Scientist: The target is the flagellar protein FliT from Bacillaceae: MSTLDSLFMVTEELLDLLSLPIEKEKREEAIERINSLLDSRDNLIADIKPPYTEKEKQLGAEIVRMNKIIDAKLAEIKLEIQTDLALVKKGKTISKKYTNPYQVGPADGMFFDKRK

The starting design is a 90-residue minibinder: MSDEELKKAIKIGQGGAIITRTIADIIGLLGAFEENPELAEEIEEKIKKRVDIEEIEEYLKILDEIDDEDLEELKKELEEELKKLKEEEQ

Structure prediction before any mutation:
Amino acid sequence: MSTLDSLFMVTEELLDLLSLPIEKEKREEAIERINSLLDSRDNLIADIKPPYTEKEKQLGAEIVRMNKIIDAKLAEIKLEIQTDLALVKKGKTISKKYTNPYQVGPADGMFFDKRK
Amino acid sequence: MSDEELKKAIKIGQGGAIITRTIADIIGLLGAFEENPELAEEIEEKIKKRVDIEEIEEYLKILDEIDDEDLEELKKELEEELKKLKEEEQ
Repeated sequence: MSTLDSLFMVTEELLDLLSLPIEKEKREEAIERINSLLDSRDNLIADIKPPYTEKEKQLGAEIVRMNKIIDAKLAEIKLEIQTDLALVKKGKTISKKYTNPYQVGPADGMFFDKRK
Repeated sequence: MSDEELKKAIKIGQGGAIITRTIADIIGLLGAFEENPELAEEIEEKIKKRVDIEEIEEYLKILDEIDDEDLEELKKELEEELKKLKEEEQ
């Protein structure tokens, strides 16, 4: 298996990983996996050397195509998370409202208040 | 696609690692803003400036390796932006 075969497999795995939604509880795990795959790619790219066989040229073209999709997905994820950050900074706590509506106060038996 | 063109195209794809590191920093900031918003704002500005500097340095490294006259103006623009960012930190 050539270095370009290995690079293709790692690149395909990275694209597959980025094609799945990232649950908030697993964000750190997902980023660690992505970084590991990117590190593997960097090591493999350092070892690629011409001349290339016809098979290697085909794999390389597919790698370049997948790189463009990967870059777009990473940019989308960055924007989504930057947007979440901006909402938190403006006092809109989206994750708190979604994850625990029961902490709005003692409204369990009725809304808690001073009905008076 | 020639062997040289293919090698250059694959190497340009190495830029994704910087974006992923930025994503990891922003995820950490989300948690920090929930606990201490004022401190998190200060940390965010330092992280953002650091990421911009590292991103530009990585692109300059790639452009130096390619060594293409058509890219000299882009390289100069990036060097000027890098200088501005470093002066702001000083």

How does it sit on FliT?

Colleague: It has no reliably predicted position there, so we can't yet assign it any contacts. All the structures and changes in binding we discuss come from computation, not from measurement.

Scientist: The first step is T20Y, in the binder's first helix. What happens?

Colleague: It is expected to hurt, so the starting design remains the running best. Tyrosine puts a large aromatic ring in place of a small polar group, but neither version has a dependable placement, so contacts can't explain the loss.

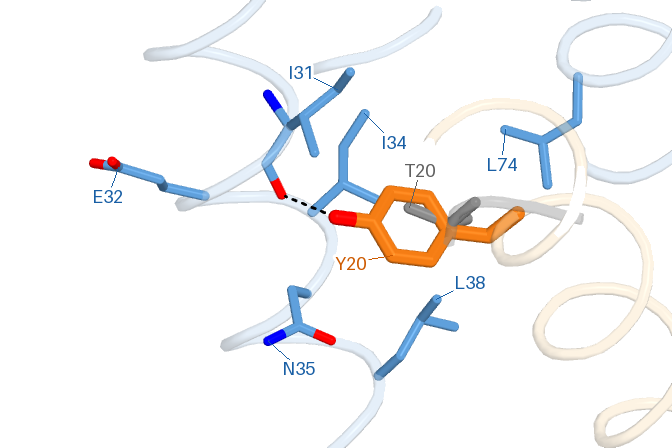
T20Y near target Ile31, Asn35, Leu38 and Leu74, with the old side chain gray, the new one orange and target residues blue. Dashes in these pictures mark polar contacts in a single prediction; a bond that most other predictions lack is treated as absent in the text.

Scientist: What about T22I with I23G, in the same helix?

Colleague: That variant is a poorer predicted binder. Glycine removes a hydrophobic side chain and tends to loosen helices, which may matter, but the placement is still uncertain and the two substitutions can't be separated.

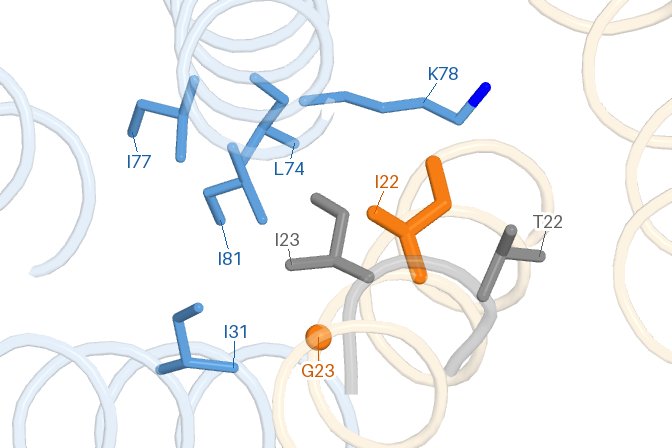
T22I and I23G with target Ile31, Leu74, Ile77, Lys78 and Ile81.

Scientist: And A9V, earlier in that helix?

Colleague: It is predicted to destabilize the complex. Valine branches close to the backbone and generally suits a helix less well than alanine, though there are no trustworthy contacts to show a cause.

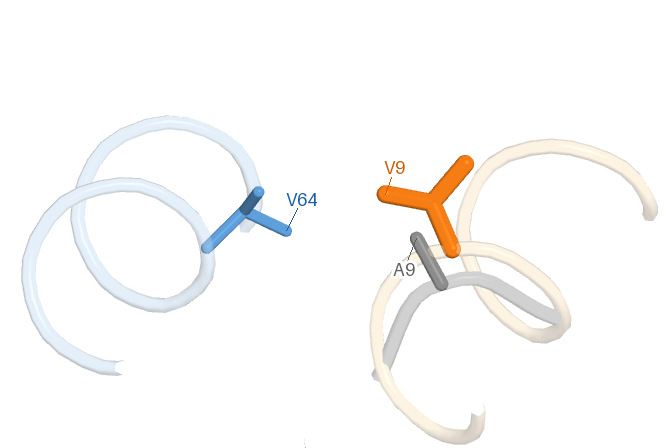
A9V beside target Val64.

Scientist: What do K7L and I23L do together?

Colleague: They are expected to enhance affinity, and both enter the running best. The first helix now has a defined position, with binder Leu7 against target Ile48, and binder Leu23 against target Ile31, Ile77 and Lys78. The leucines plausibly anchor separate stretches of the helix on nonpolar surfaces, including the hydrocarbon part of that lysine. This step alone doesn't tell us which matters more.

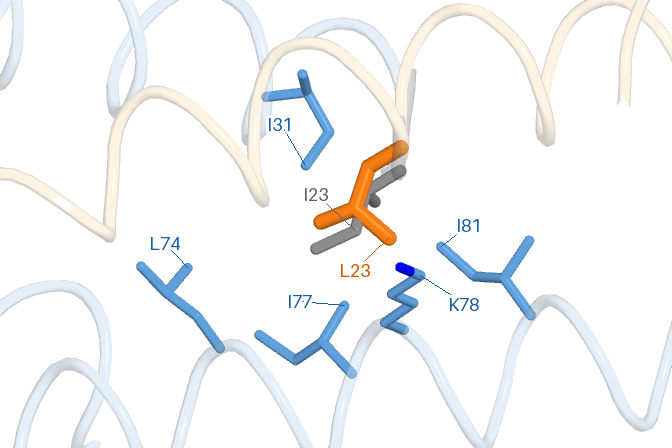
I23L among target Ile31, Leu74, Ile77, Lys78 and Ile81.

Scientist: Between those leucines, how does Q14Y fare?

Colleague: It is a far poorer predicted binder and is dropped. Binder Gln14 hydrogen-bonds to target Asp42 and rests against Ile45, whereas the tyrosine variant can't be placed reliably. A rigid ring probably can't reproduce the way glutamine fits a polar group beside that hydrophobic neighbor.

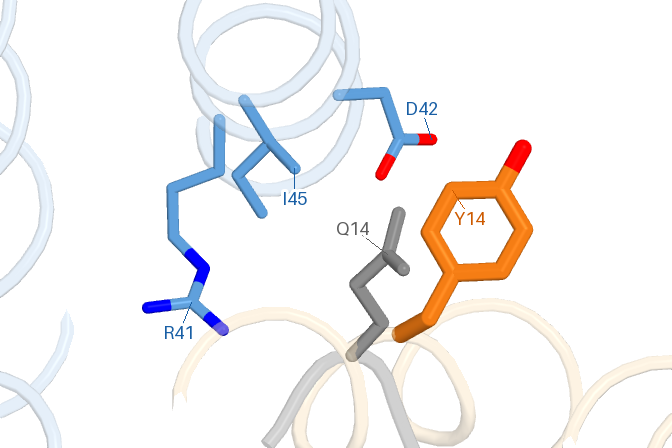
Q14Y with target Arg41, Asp42 and Ile45.

Scientist: What does T22V do?

Colleague: It is expected to reduce affinity, so threonine stays. Binder Thr22 only grazes target Lys78, yet with valine the binding position becomes uncertain. Both substitutions tried here remove a hydroxyl, which hints that polarity is useful, but such a light contact doesn't explain the result.

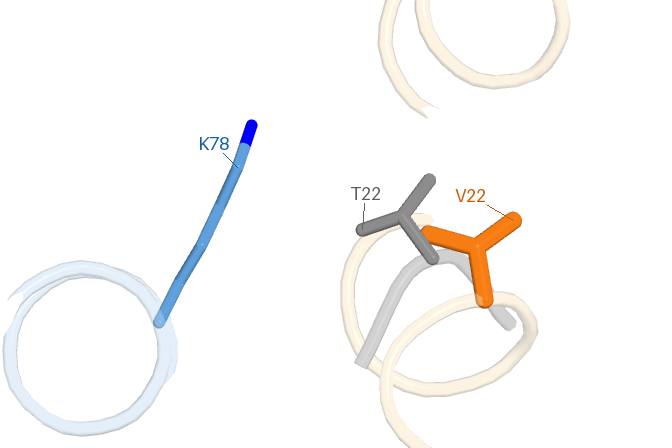
T22V beside target Lys78.

Scientist: Next comes G15A with L30I, both in the first helix.

Colleague: The pair is predicted to stabilize the complex and is carried forward. Binder Gly15 brushes target Asp71, while Ala15 has no lasting contact. Binder Leu30 lies against target Asp84, Leu85 and Val88, and Ile30 trades Val88 for Ile81.

Elsewhere, binder Arg21 gains a salt bridge to target Asp39, and binder Leu23 reaches target Ile81. Binder Thr20 loses target Asn35, and binder Ile26 loses target Lys78 and Gln82. Alanine may steady the helix while isoleucine adjusts its fit, but neither can be credited alone.

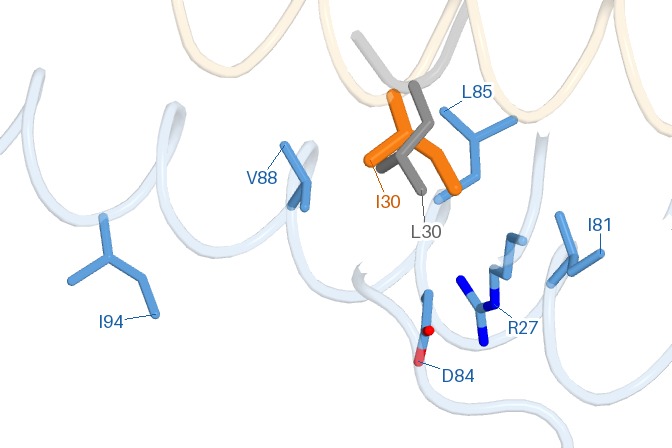
L30I with target Ile81, Asp84, Leu85 and Val88.

Scientist: What if L7K restores the original lysine?

Colleague: That is expected to hurt greatly, so the running best keeps leucine. Binder Leu7 sits against target Ile48, and with lysine the whole binder loses its defined placement. This step isolates position 7, and suggests that a hydrophobic side chain suits that patch much better than a charged one.

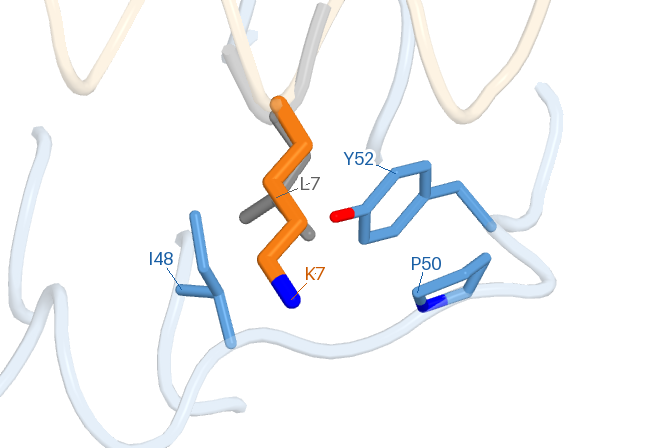
L7K near target Ile48, Pro50 and Tyr52.

Scientist: And D3E, at the start of the first helix?

Colleague: The result is a poorer predicted binder. Binder Asp3 lies against target Pro50 and Tyr52, hydrogen-bonds to the Tyr52 backbone and forms a salt bridge with Lys57. Glutamate keeps the packing and hydrogen bond and adds contact with target Pro51, but it touches Lys57 without the salt bridge. Its extra carbon may put the same charge in a less useful place, and aspartate stays.

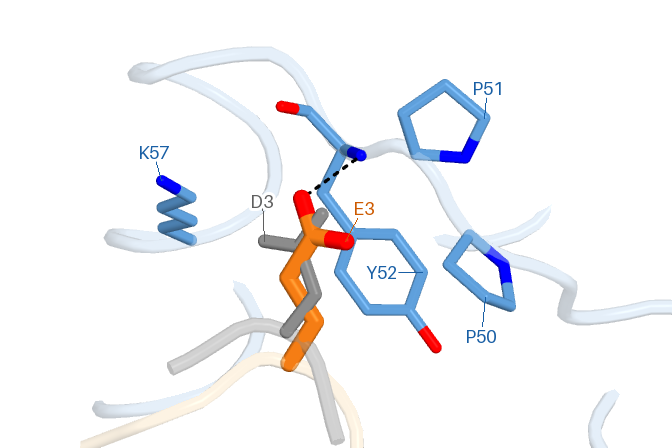
D3E with target Pro50, Pro51, Tyr52 and Lys57.

Scientist: How about G13Y together with I30M?

Colleague: They are predicted to destabilize the complex severely, and neither is kept. Binder Gly13 lightly touches target Arg41, Asn67 and Asp71, and binder Ile30 meets target Ile81, Asp84 and Leu85. The variant has no dependable placement. There may be no room for tyrosine where the helix passes so close, or flexible methionine may fit less well than isoleucine.

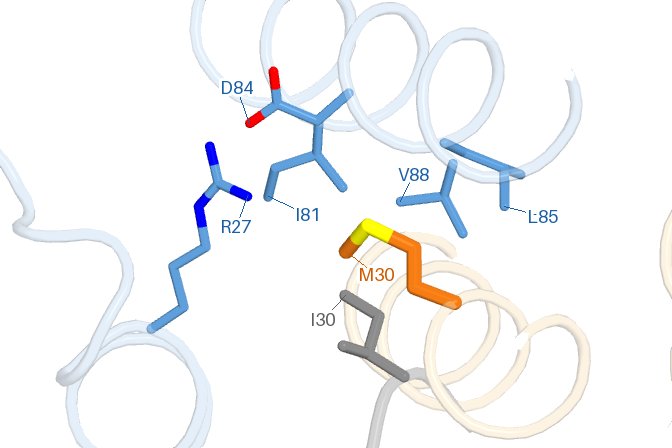
I30M with target Ile81, Asp84, Leu85 and Val88.

Scientist: What about D3L and F33D, at opposite ends of that helix?

Colleague: They are expected to reduce affinity sharply and are discarded. Leucine can't make the side-chain hydrogen bond or salt bridge of binder Asp3. Aspartate, meanwhile, replaces the ring of binder Phe33, which rests on target Leu85 and Lys89. The binding position becomes uncertain, and either substitution could be responsible.

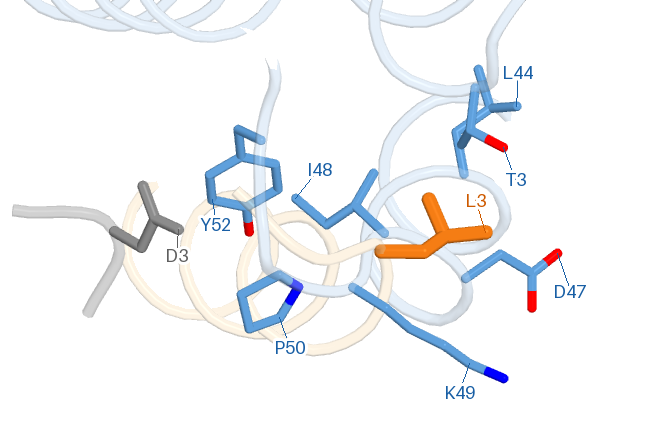
D3L, with the variant laid onto the earlier design's pose, near target Asp47, Ile48, Pro50 and Tyr52.

Scientist: What does G16R do in the middle of the helix?

Colleague: It gives a better predicted binder, which becomes the running best. Binder Gly16 only skims target Asp71 and Leu74, whereas arginine lies against Asp71 and forms a salt bridge with it. Pairing a long, positive side chain with that acid is a likely source of the gain. The binder also sits differently, so the benefit may not all be local.

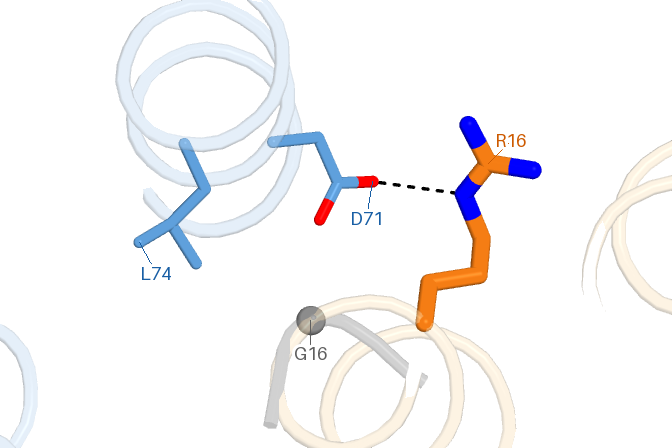
G16R with target Asp71 and Leu74.

Scientist: And I27V, farther along?

Colleague: That is expected to hurt, so isoleucine stays. Binder Ile27 presses against target Lys78 and Gln82, while valine makes only glancing contact with Ile81, Gln82 and Leu85. The binder shifts, and its Ile10 loses contact with target Ile48. Valine is one carbon smaller and seems too short to hold the same arrangement.

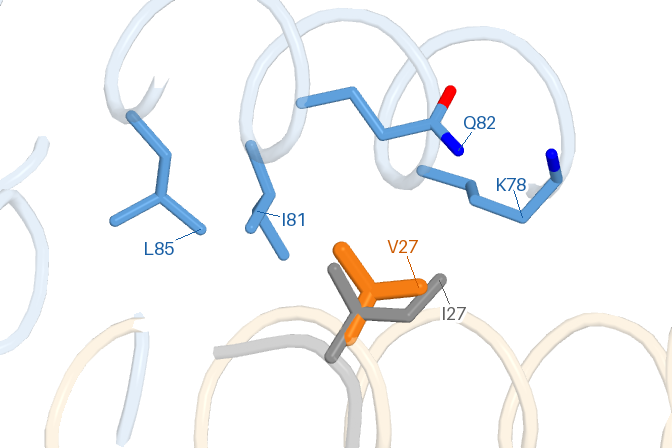
I27V among target Lys78, Ile81, Gln82 and Leu85.

Scientist: V51N and D52V are in a binder loop. How do they fare?

Colleague: The variant is a much poorer predicted binder and is set aside. Neither position contacts the target consistently, before or after. However, the binder moves, and its Arg21 leaves target Leu38 and meets Phe111. The loop may influence how the helices are presented, but direct contacts don't account for the loss.

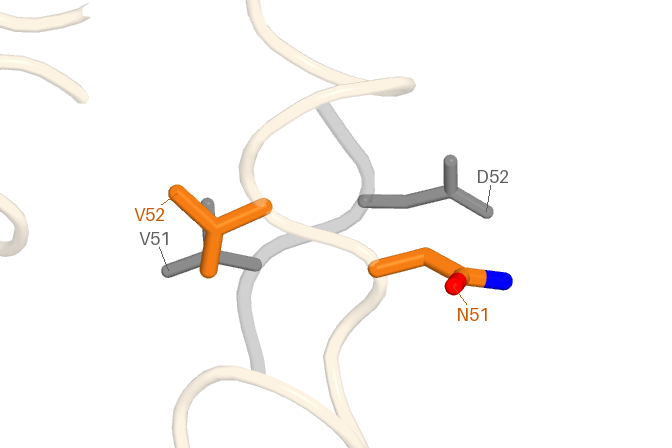
V51N and D52V, with the old binder laid onto the new pose and no target residue close enough to draw.

Scientist: What about A17G in the first helix, with E35K in the loop after it?

Colleague: Together they are predicted to destabilize the complex strongly, so the running best is unchanged. Binder position 17 brushes target Leu38, Asp71 and Leu74 with either residue. Binder Glu35 lies against target Lys89, while Lys35 finds no steady partner. The binder shifts, bringing its Ile27 against target Ile81. Glycine may weaken the helix, and the charge reversal may be unwelcome beside a target lysine, but their shares are unknown.

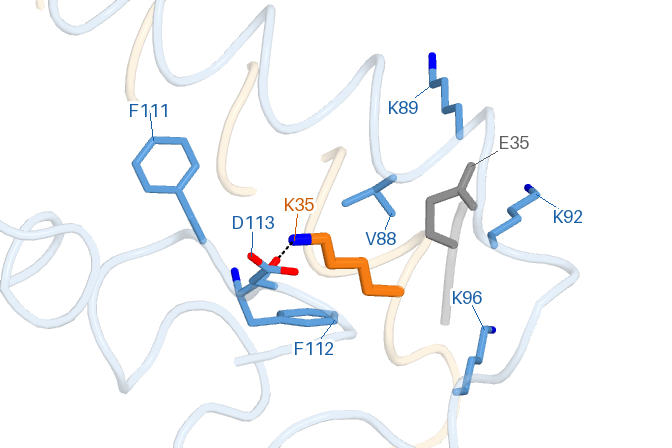
E35K near target Val88, Lys89, Lys92 and Lys96.

Scientist: What happens with G28E, late in the first helix?

Colleague: It is expected to help and joins the running best. Binder Gly28 grazes target Ile81, and glutamate lightly touches both Ile81 and Leu85. As the binder shifts, its Arg21 gains packing with target Ile31 and Ile34, and its Glu35 gains a backbone hydrogen bond with target Lys92. The benefit may come from a firmer helix and these distant contacts, since Glu28 forms no salt bridge with the target.

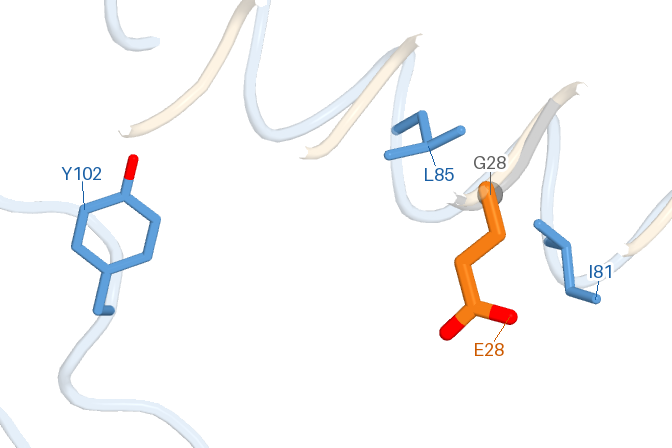
G28E with target Ile81, Leu85 and Tyr102.

Scientist: And I18M, back in the middle of that helix?

Colleague: It is expected to reduce affinity and isn't kept. Binder Ile18 just reaches target Leu38 and Asp42, and methionine sits more fully against Leu38. But binder Arg21 exchanges target Ile31 and Ile34 for Asn35, and binder Arg50 loses target Ile31. Binder Glu55 also comes close to target Asp39 and Asp42. The lost packing and the repulsion between acids probably outweigh the local gain.

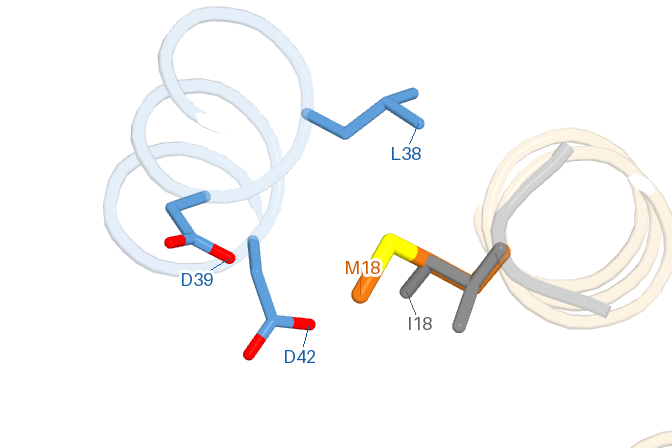
I18M with target Leu38, Asp39 and Asp42.

Scientist: How does N36T do, in the loop after the first helix?

Colleague: It is predicted to stabilize the complex, making a new running best. Both asparagine and threonine make only faint contact with target Lys92, so the contacts leave this gain unexplained.

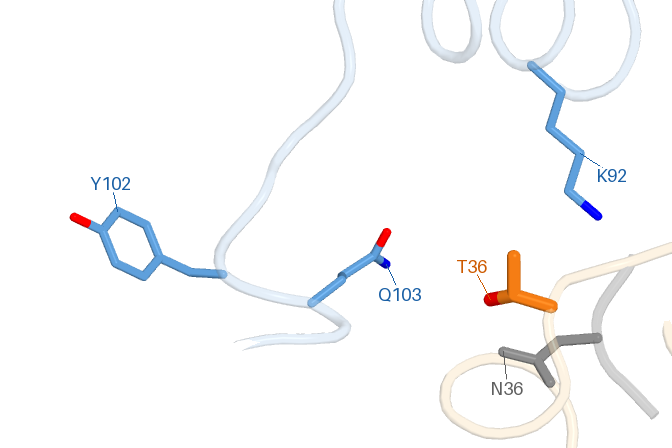
N36T near target Lys92, Tyr102 and Gln103.

Scientist: What about R21L with A24D, in the first helix?

Colleague: That is a far poorer predicted binder, and both substitutions are dropped. Binder Arg21 lies across target Ile31, Ile34 and Leu38, and binder Ala24 sits against target Lys78. The variant has no reliable position. Leucine may lack arginine's reach, or aspartate may fit badly in alanine's space despite the nearby positive charge.

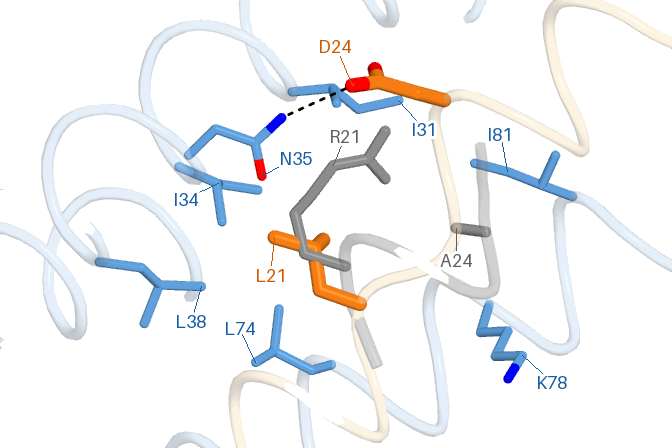
R21L and A24D with target Ile31, Ile34, Leu38 and Lys78.

Scientist: Which design is best overall?

Colleague: The one carrying K7L, G15A, G16R, I23L, G28E, L30I and N36T. It is a far better predicted binder than the start, and its interface is modelled with confidence. Its sequence is: MSDEELLKAIKIGQARAIITRTLADIIELIGAFEETPELAEEIEEKIKKRVDIEEIEEYLKILDEIDDEDLEELKKELEEELKKLKEEEQ

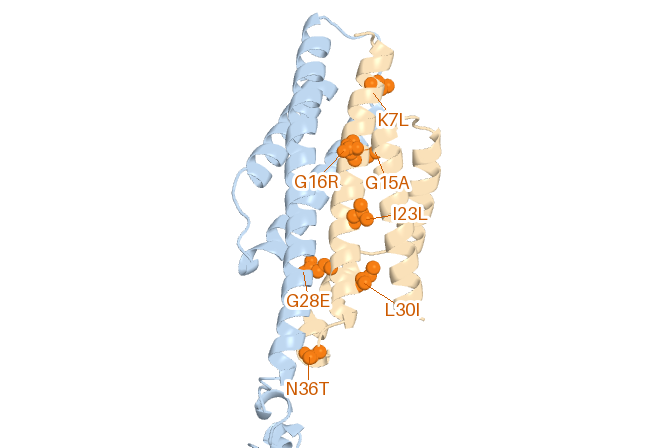
The whole final complex, with the target pale blue, the binder pale orange and side chains that differ from the start as orange spheres.

Scientist: So what does FliT want from a binder?

Colleague: The predictions favor a long helix with hydrophobic contacts spread along it. Near its start, binder Leu6, Leu7, Ala9 and Ile10 cover target Tyr52, Ile48, Val64 and Ile45, respectively. Farther on, binder Thr20, Leu23, Ala24 and Ile27 gather around target Lys78, binder Glu28 meets target Ile81, and the long side chain of binder Arg21 spans target Ile31, Ile34 and Leu38. Single substitutions support leucine over lysine at 7 and isoleucine over valine at 27.

They also favor polar groups with suitable reach. On the binder, that means aspartate at 3 for the target's Tyr52 backbone, glutamine at 14 for its Arg41, Asp42 and Leu38 backbone, and arginine at 16 for its Asp71. From other helices, binder Arg50 and Glu77 form salt bridges with target Glu28 and Lys78, though no step tests them.

The predictions argue against tyrosine at binder position 14 or 20, valine at 9 or 22, and methionine at 18. Less certainly, they disfavor bringing acids near target Asp39 and Asp42, adding glycine to the first helix, and altering the loop at binder positions 51 and 52, even though it has no steady contact with FliT.